User: The target is small ribosomal subunit protein bS16 from a Candidatus Acetothermia bacterium, and the binder is an antibody Fv.

Target: MAAKIRLKKVGRKGQASYRVVVLDGRKPRDAKVVDDLGFYDPKTDPATYEVKNDAALKWLMDGAKATSAVRDILSRAGVMAAWDAAKREQVASKGK

Starting design: VH: QVQLVQSEAEVKKPGSSVKVSCKASGGSFLYLPISWVRQAPGQGLEWMGGILPVANLTNYAQKFQGRVTITADKSTSTAYMELSSLRSEDTAVYYCARGNELSVSPGGNVFAYWGQGTLVTVSS VL: DIQMTQSPSSLSASVGDRVTITCRASQSIWSSRNWYQQKPGKAPKLLIYAASRLQSGVPSRFSGSGSGTDFTLTISSLQPEDFATYYCQQASWDSATFGQGTKVEIK

The predicted pose of the binder on its target:
Amino acid sequence: MAAKIRLKKVGRKGQASYRVVVLDGRKPRDAKVVDDLGFYDPKTDPATYEVKNDAALKWLMDGAKATSAVRDILSRAGVMAAWDAAKREQVASKGK
Amino acid sequence: QVQLVQSEAEVKKPGSSVKVSCKASGGSFLYLPISWVRQAPGQGLEWMGGILPVANLTNYAQKFQGRVTITADKSTSTAYMELSSLRSEDTAVYYCARGNELSVSPGGNVFAYWGQGTLVTVSS
Amino acid sequence: DIQMTQSPSSLSASVGDRVTITCRASQSIWSSRNWYQQKPGKAPKLLIYAASRLQSGVPSRFSGSGSGTDFTLTISSLQPEDFATYYCQQASWDSATFGQGTKVEIK
């Protein structure tokens, strides 16, 4: 089962903020947090994004699956484009 | 301990090229970008460009587009910056800098670690 | 193109003074907003990242604030060792830009 990268709500009502976490790919309800990648606050302007982008990229390269919400955040931060480029580079270096 | 160690100072003639190295140790070489920043005597900091080694992904400041090439050698954990068609106004200290865990793009989010700097003097 | 304007370009202040340096970006971007200190002959040193986060080992008299296009560095009680040039920085996906610098001189 591939690990999953998703948001974990941690703020109070009306004060929602999120951790970006990696879960073991076992049962979603019982999934153990195996990594905490950082913080996302959608209420600031611009939204605050303080995520371990190197770790996020490494998890994606290792086959982790990001939820759509996480993909959107990581796309705004450039991580998804970096992942796409890293995959292409990986294929190119094998061909040499 | 994250360390960035740069190559020694160089004296170059106008019209030539210079290639400065930056050997990284500690931390993630592949997943953290390395940027190049220069500072002419008495002047401010000027970002030149950067590379994300795992992706071989580069971006350059518009001012240097066409004259700068940034590369990374994954096997030696070393980044390089080559600046061509040197002019006297390219005389500067050239720094490599690396982001902390919050950076993944070639532009970086923050420069937490800096090399010692490499003086490049361009004179006839 | 993102342009960064620091204000003031230089200042003189006494030990103990509160000092505020302001930086304005030409447009707001999804990026970190950072402050650096540089002493003569030395590489820059990160003070503040993500607008308000204090880098490890940096004294608590340094603080940062702001959002959007405007952000500030504050030194609550200036010390003799704070004589330096300070740079703001904003980075985007495809570029980074430094302000022109603020030289702080101790009277």

How does it sit?

Expert: The structures and binding effects described here are computational predictions, not measurements. Numbering runs sequentially along each chain.

In CDR-H1, VH Tyr31 lies against target Asp54, Leu57 and Lys58, and VH Leu32 against Asp54. CDR-H2 meets the target helix bearing Ala85, Ala86 and Glu89. In CDR-H3, VH Glu101 touches target Lys52 and hydrogen-bonds to Asn53, backbone to backbone. VL Arg53 forms a salt bridge with target Glu50.

User: What happens with VH Ser103 to Ile and Gly108 to Phe, both in CDR-H3?

Expert: Computed binding goes up, and both are kept. VH Phe108 rests on target Asn53, where glycine made no steady contact, while Ile103 loses serine's faint touch. The ring may supply useful surface, but neither substitution is tested alone.

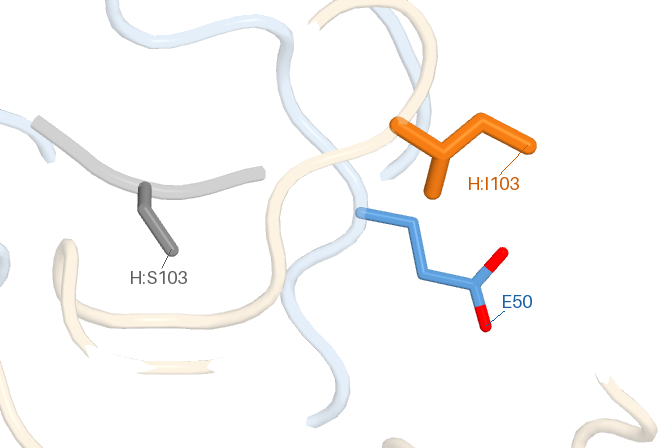
VH Ser103 to Ile near target Glu50, with the old binder laid onto the new pose, the old side chain gray, the new orange and the target blue. Here and below, any dashes link polar atoms that lie close in one sampled model; only those that persist from model to model count as bonds in the text.

User: What about VH Ser28 to Phe, Leu57 to Ile and Leu102 to Ser, with VL Ser31 to Asn?

Expert: This variant comes out far behind in the prediction. VH Ile57 keeps target Ala85 but loses Ala82, and the other new residues make little or no contact. In CDR-L1, VL Trp30 loses target Tyr40 and Ala47, and VL Arg33 loses Pro46, so that loop's loosening may contribute.

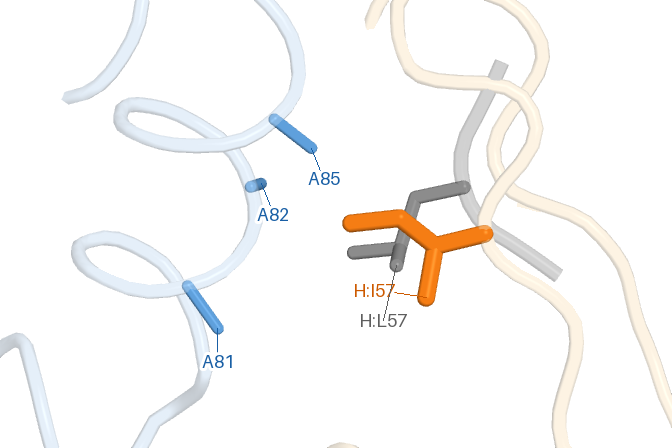
VH Leu57 to Ile beside target Ala81, Ala82 and Ala85.

User: And VH Ala55 to Gly, Asn56 to Gly, Val104 to Pro and Pro106 to Ser?

Expert: The prediction puts it ahead, making it the best design so far. In CDR-H2, VH Gly55 trades contact with target Ala85 and Ala86 for a backbone hydrogen bond to Glu89. In CDR-H3, Pro104 settles against target Glu50, Val51 and Lys52, which valine at most grazed. VH Ser105 and Ser106 now hydrogen-bond to the backbones of target Val51 and Tyr49. Removing proline at 106 frees a backbone NH, which plausibly helps the loop pair with this strand.

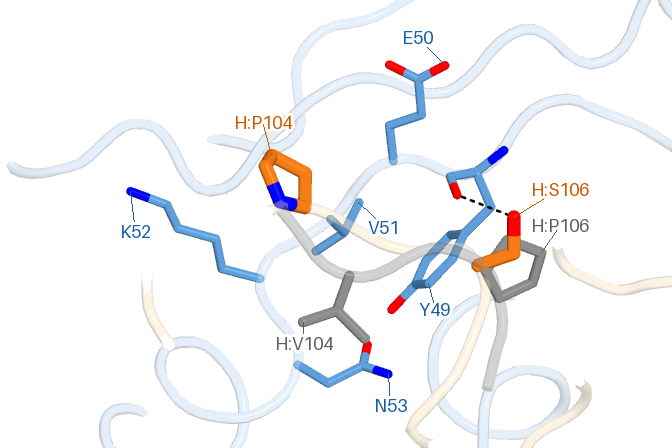
VH Val104 to Pro and Pro106 to Ser along target Tyr49 to Asn53.

User: How do VH Ser105 to Ala and VL Ile29 to Met fare?

Expert: Computed binding stays about level, so neither is kept. VH Ala105 retains the backbone bond to target Val51 and adds contact with Tyr49, suggesting the hydroxyl is dispensable. VL Met29, like isoleucine, only brushes target Pro46.

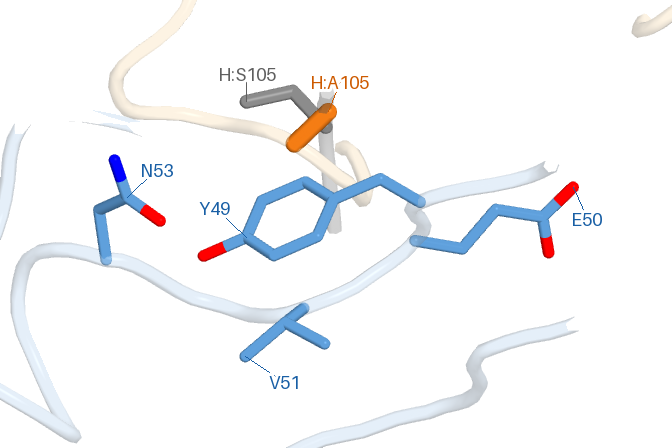
VH Ser105 to Ala beside target Tyr49, Glu50, Val51 and Asn53.

User: What do VH Gly55 to Ala and Phe108 to Pro do?

Expert: Computed binding goes down sharply. VH Ala55 returns to target Ala85 and Ala86 without the Glu89 bond, and Pro108 only skims target Asn53, where the ring sat firmly. Proline may also distort CDR-H3.

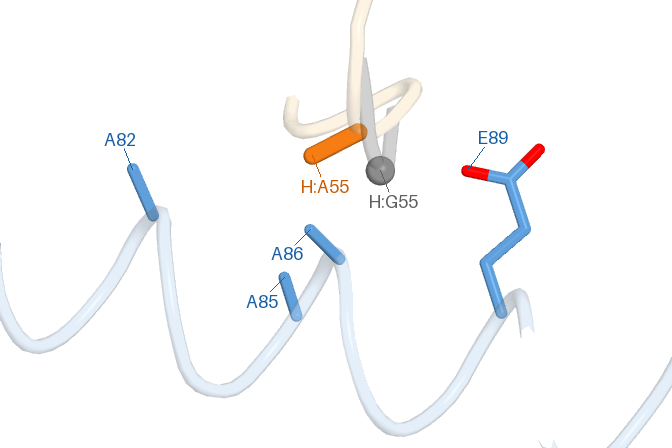
VH Gly55 to Ala near target Ala82, Ala85, Ala86 and Glu89.

User: And VH Ser106 to Gly with Phe108 to Tyr?

Expert: The pair comes out behind in the prediction. VH Tyr108 keeps target Asn53 and adds Ala82, but Gly106 loses both hydrogen bonds to target Tyr49. The weakened strand pairing is a plausible cause.

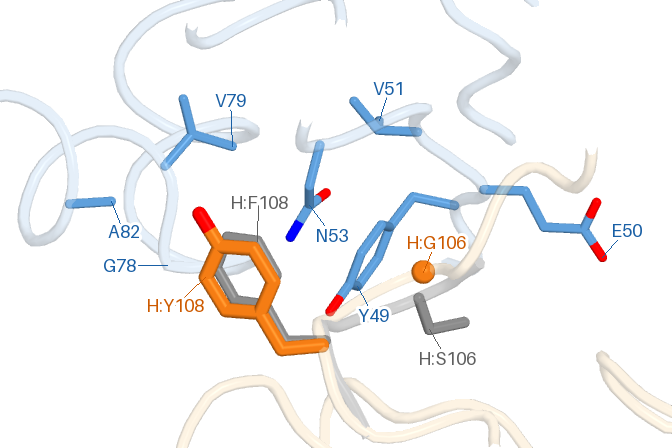
VH Ser106 to Gly and Phe108 to Tyr near target Tyr49, Asn53 and Ala82.

User: What about VH Gly55 to Arg, Ser105 to Leu, Gly107 to Phe and Phe108 to Tyr?

Expert: Computed binding goes far down. No reliable pose emerges, so new contacts cannot be read. Three small residues near target Glu89, Val51 and Asn53 become bulky, so crowding is possible.

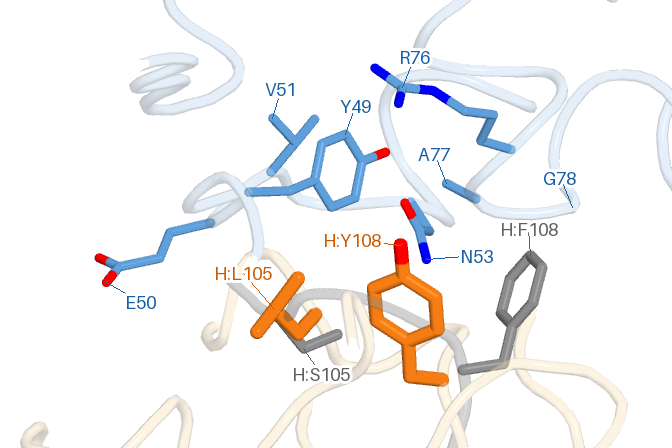
VH Ser105 to Leu and Phe108 to Tyr, laid onto the earlier pose near target Tyr49, Val51 and Asn53.

User: And VH Val54 to Phe, Gly56 to Tyr and Ser105 to Thr, with VL Arg53 to Pro?

Expert: It lands far behind in the prediction. VH Phe54 gains firm contact with target Leu57, Met61 and Ala86, and VH Tyr56 with Glu89. However, VH Thr105 loses the backbone bond to target Val51, and VL Pro53 the salt bridge to Glu50. The added packing apparently cannot offset those losses.

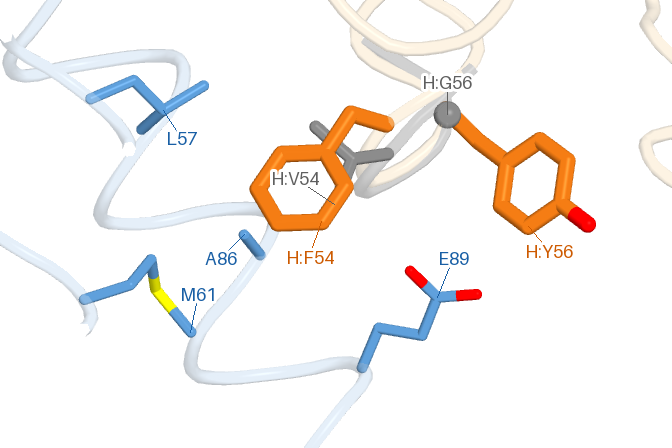
VH Val54 to Phe and Gly56 to Tyr near target Leu57, Met61, Ala86 and Glu89.

User: What follows from VH Gly55 to Leu and Leu57 to Arg, with VL Ser28 to Gly and Arg33 to His?

Expert: Computed binding goes down steeply, and the pose is too uncertain to interpret. VH Leu57 previously lay on target Ala81 and Ala82, a nonpolar patch that may suit arginine poorly, but the cause is unresolved.

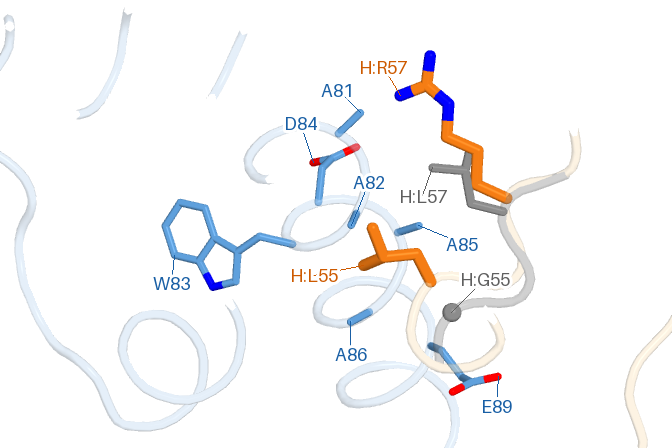
VH Gly55 to Leu and Leu57 to Arg, laid onto the earlier pose near target Ala81, Ala82 and Glu89.

User: How about VH Ser106 to Asp and VL Arg33 to Asn?

Expert: This one comes out far behind in the prediction. VH Asp106 loses the bonds to target Tyr49, and the shorter VL Asn33 no longer reaches Pro46. VL Trp30 and Gly68 also lose hydrogen bonds to target Ala47 and Asp45. Aspartate cannot replace serine as a side-chain donor, which may contribute.

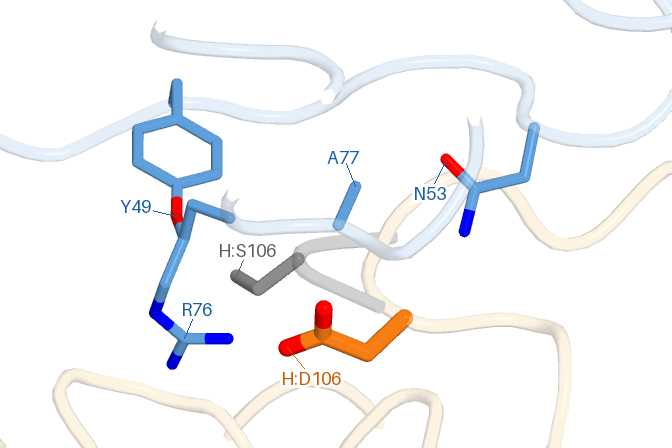
VH Ser106 to Asp near target Tyr49, Asn53, Arg76 and Ala77.

User: And VH Gly55 to Ala, Pro104 to Leu, Ser106 to Pro and Gly107 to Ala?

Expert: Computed binding goes down. VH Leu104 loses target Val51, Pro106 merely rests on Tyr49, and Ala107 makes no steady contact. The hydrogen bonds to target Tyr49, Val51 and Glu89 disappear, again suggesting that packing is a poor replacement.

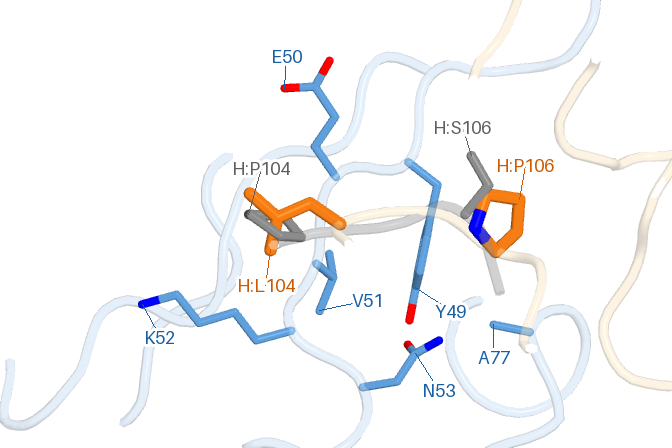
VH Pro104 to Leu and Ser106 to Pro along target Tyr49 to Asn53.

User: What about VH Gly55 to Ser and Gly56 to Ser?

Expert: The prediction puts them behind. VH Ser56 gains a hydrogen bond to target Glu89, but Ser55 swaps glycine's backbone bond for contact with Ala85 and Ala86. With only these positions changed, the turn seems to prefer the glycine pair, perhaps for its backbone freedom.

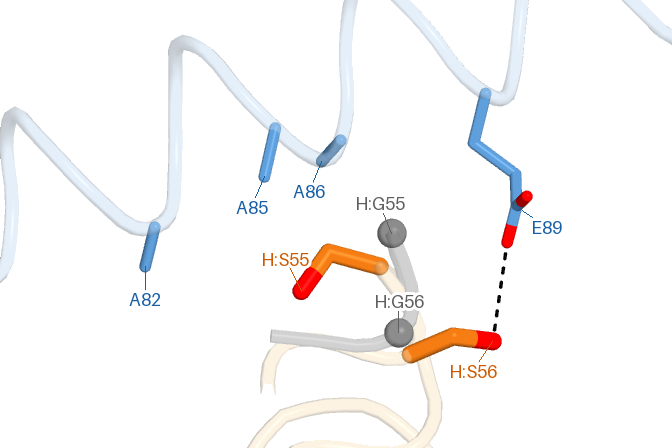
VH Gly55 to Ser and Gly56 to Ser near target Ala85, Ala86 and Glu89.

User: And VH Gly107 to Glu with VL Trp93 to Asn?

Expert: Computed binding goes down heavily, with no dependable pose. In CDR-L3, VL Trp93 covered target Ala77, Gly78 and Ala81, a shallow surface suited to a broad ring. Losing that cover or adding charge near target Asn53 could be responsible.

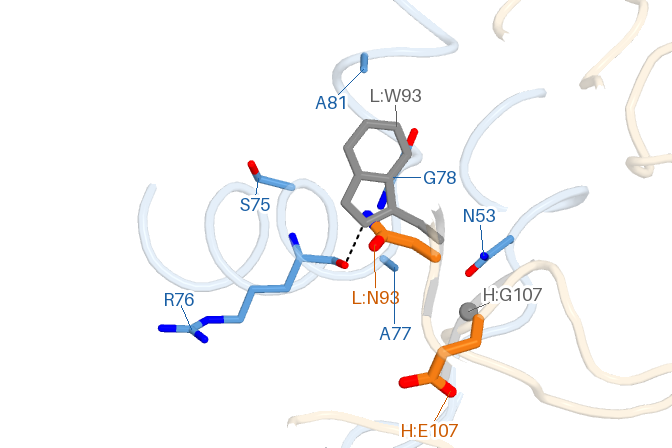
VL Trp93 to Asn and VH Gly107 to Glu near target Asn53, Ala77, Gly78 and Ala81.

User: What do VH Leu102 to Ser and VL Gln55 to Asp do?

Expert: They come out ahead in the prediction and join the best design so far. VH Ser102 makes a backbone hydrogen bond to target Asp54, where leucine had no steady contact, although VL Trp30 loses target Ala47. In CDR-L2, neither residue at VL 55 steadily touches the target. The new bond may explain the gain, but Ser102 also appeared in a variant predicted far behind, so context matters.

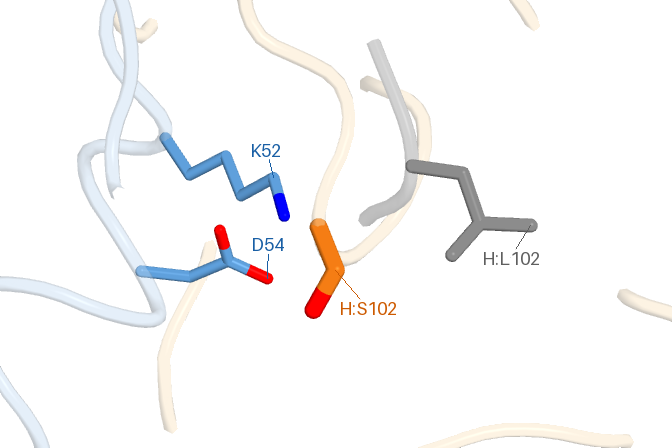
VH Leu102 to Ser near target Lys52 and Asp54.

User: What about VH Gly56 to Asn, Leu57 to Gly and Phe108 to Asn, with VL Ser28 to Leu?

Expert: Computed binding goes far down. VH Asn56 bonds to target Glu89 and VL Leu28 meets Pro46, but VH Gly57 loses Ala81, and VH Asn108 loses Asn53 and Val79. Hydrogen bonds from VH Ser102 and Ser106 also go. Removing two hydrophobic supports probably loosens the fit.

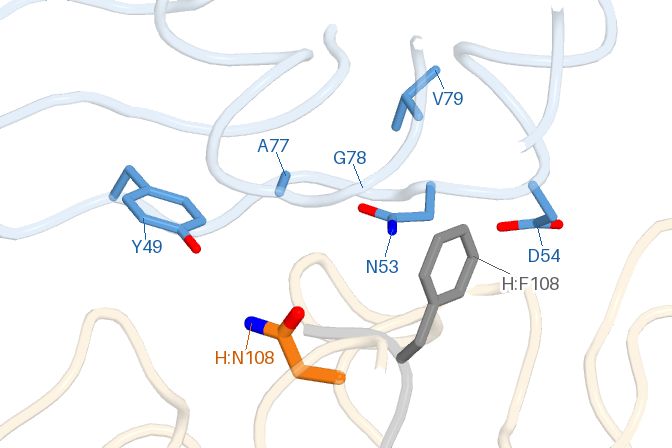
VH Phe108 to Asn near target Tyr49, Asn53, Ala77 and Val79.

User: And VH Leu52 to Ile with VL Asp94 to Pro?

Expert: The prediction is essentially unchanged, and neither is kept. In CDR-H2, VH Ile52 rests on target Ala82 as leucine did, while VL 94 stays out of steady contact.

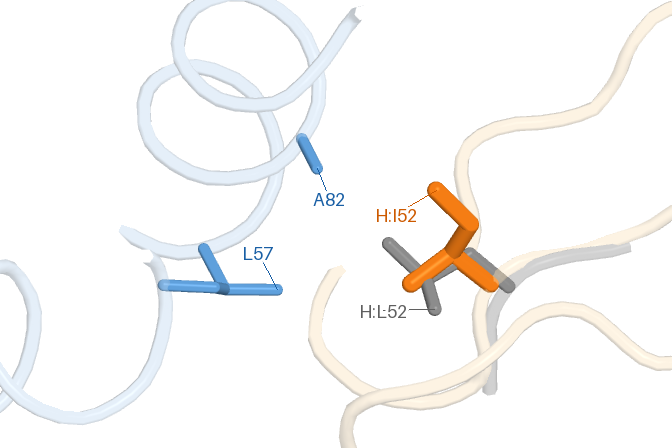
VH Leu52 to Ile near target Leu57 and Ala82.

User: What about VH Ile34 to Val with Leu52 to Ile?

Expert: Computed binding holds about steady, so these are not carried forward. VH 34 has no steady contact either way, and Ile52 now only grazes target Ala82 and Leu57. These conservative swaps seem tolerated.

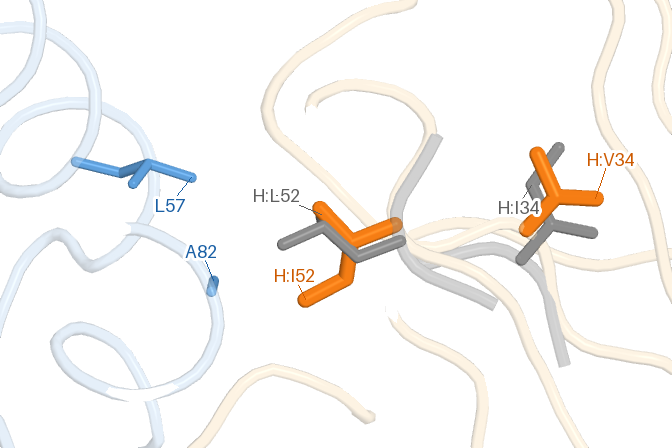
VH Ile34 to Val and Leu52 to Ile, with target Leu57 and Ala82.

User: Which design is best overall?

Expert: The one carrying VH Gly55, Gly56, Ser102, Ile103, Pro104, Ser106 and Phe108, plus VL Asp55. It comes out far ahead of the start in the prediction, with a confidently modelled interface.

Final design: VH: QVQLVQSEAEVKKPGSSVKVSCKASGGSFLYLPISWVRQAPGQGLEWMGGILPVGGLTNYAQKFQGRVTITADKSTSTAYMELSSLRSEDTAVYYCARGNESIPSSGFNVFAYWGQGTLVTVSS VL: DIQMTQSPSSLSASVGDRVTITCRASQSIWSSRNWYQQKPGKAPKLLIYAASRLDSGVPSRFSGSGSGTDFTLTISSLQPEDFATYYCQQASWDSATFGQGTKVEIK

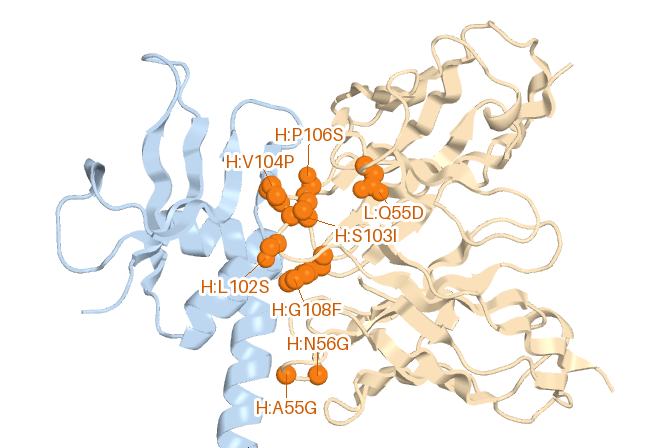
The final complex, with the target pale blue, the binder pale orange and side chains that differ from the start as orange spheres.

User: What does this target want from a binder?

Expert: The predictions favor a CDR-H3 that hydrogen-bonds along target Tyr49 to Asp54, with serine at VH 102, proline at 104, serine or alanine at 105 and serine at 106. Beside it, VH Phe108 covers target Asn53 and Val79. At the helix ending in Glu89, they favor glycines at VH 55 and 56, and aliphatic side chains at VH 52 and 57 against target Ala82 and Ala81.

Broad aromatics surround this core: VH Tyr31 on target Asp54, Leu57 and Lys58, VL Trp30 on Tyr40, Tyr49, Ile73 and Arg76, and VL Trp93 on Ala77, Gly78 and Ala81. VL Arg33 rests on target Pro46, while VL Arg53 and framework VH Lys74 pair with target Glu50 and Glu89.

The predictions disfavor enlarging VH Gly55 or Gly107, replacing VH Ser106, removing the rings at VH 108 or VL 93, and trading the strand's hydrogen bonds for bulk. Because substitutions came in groups, these preferences remain inferences.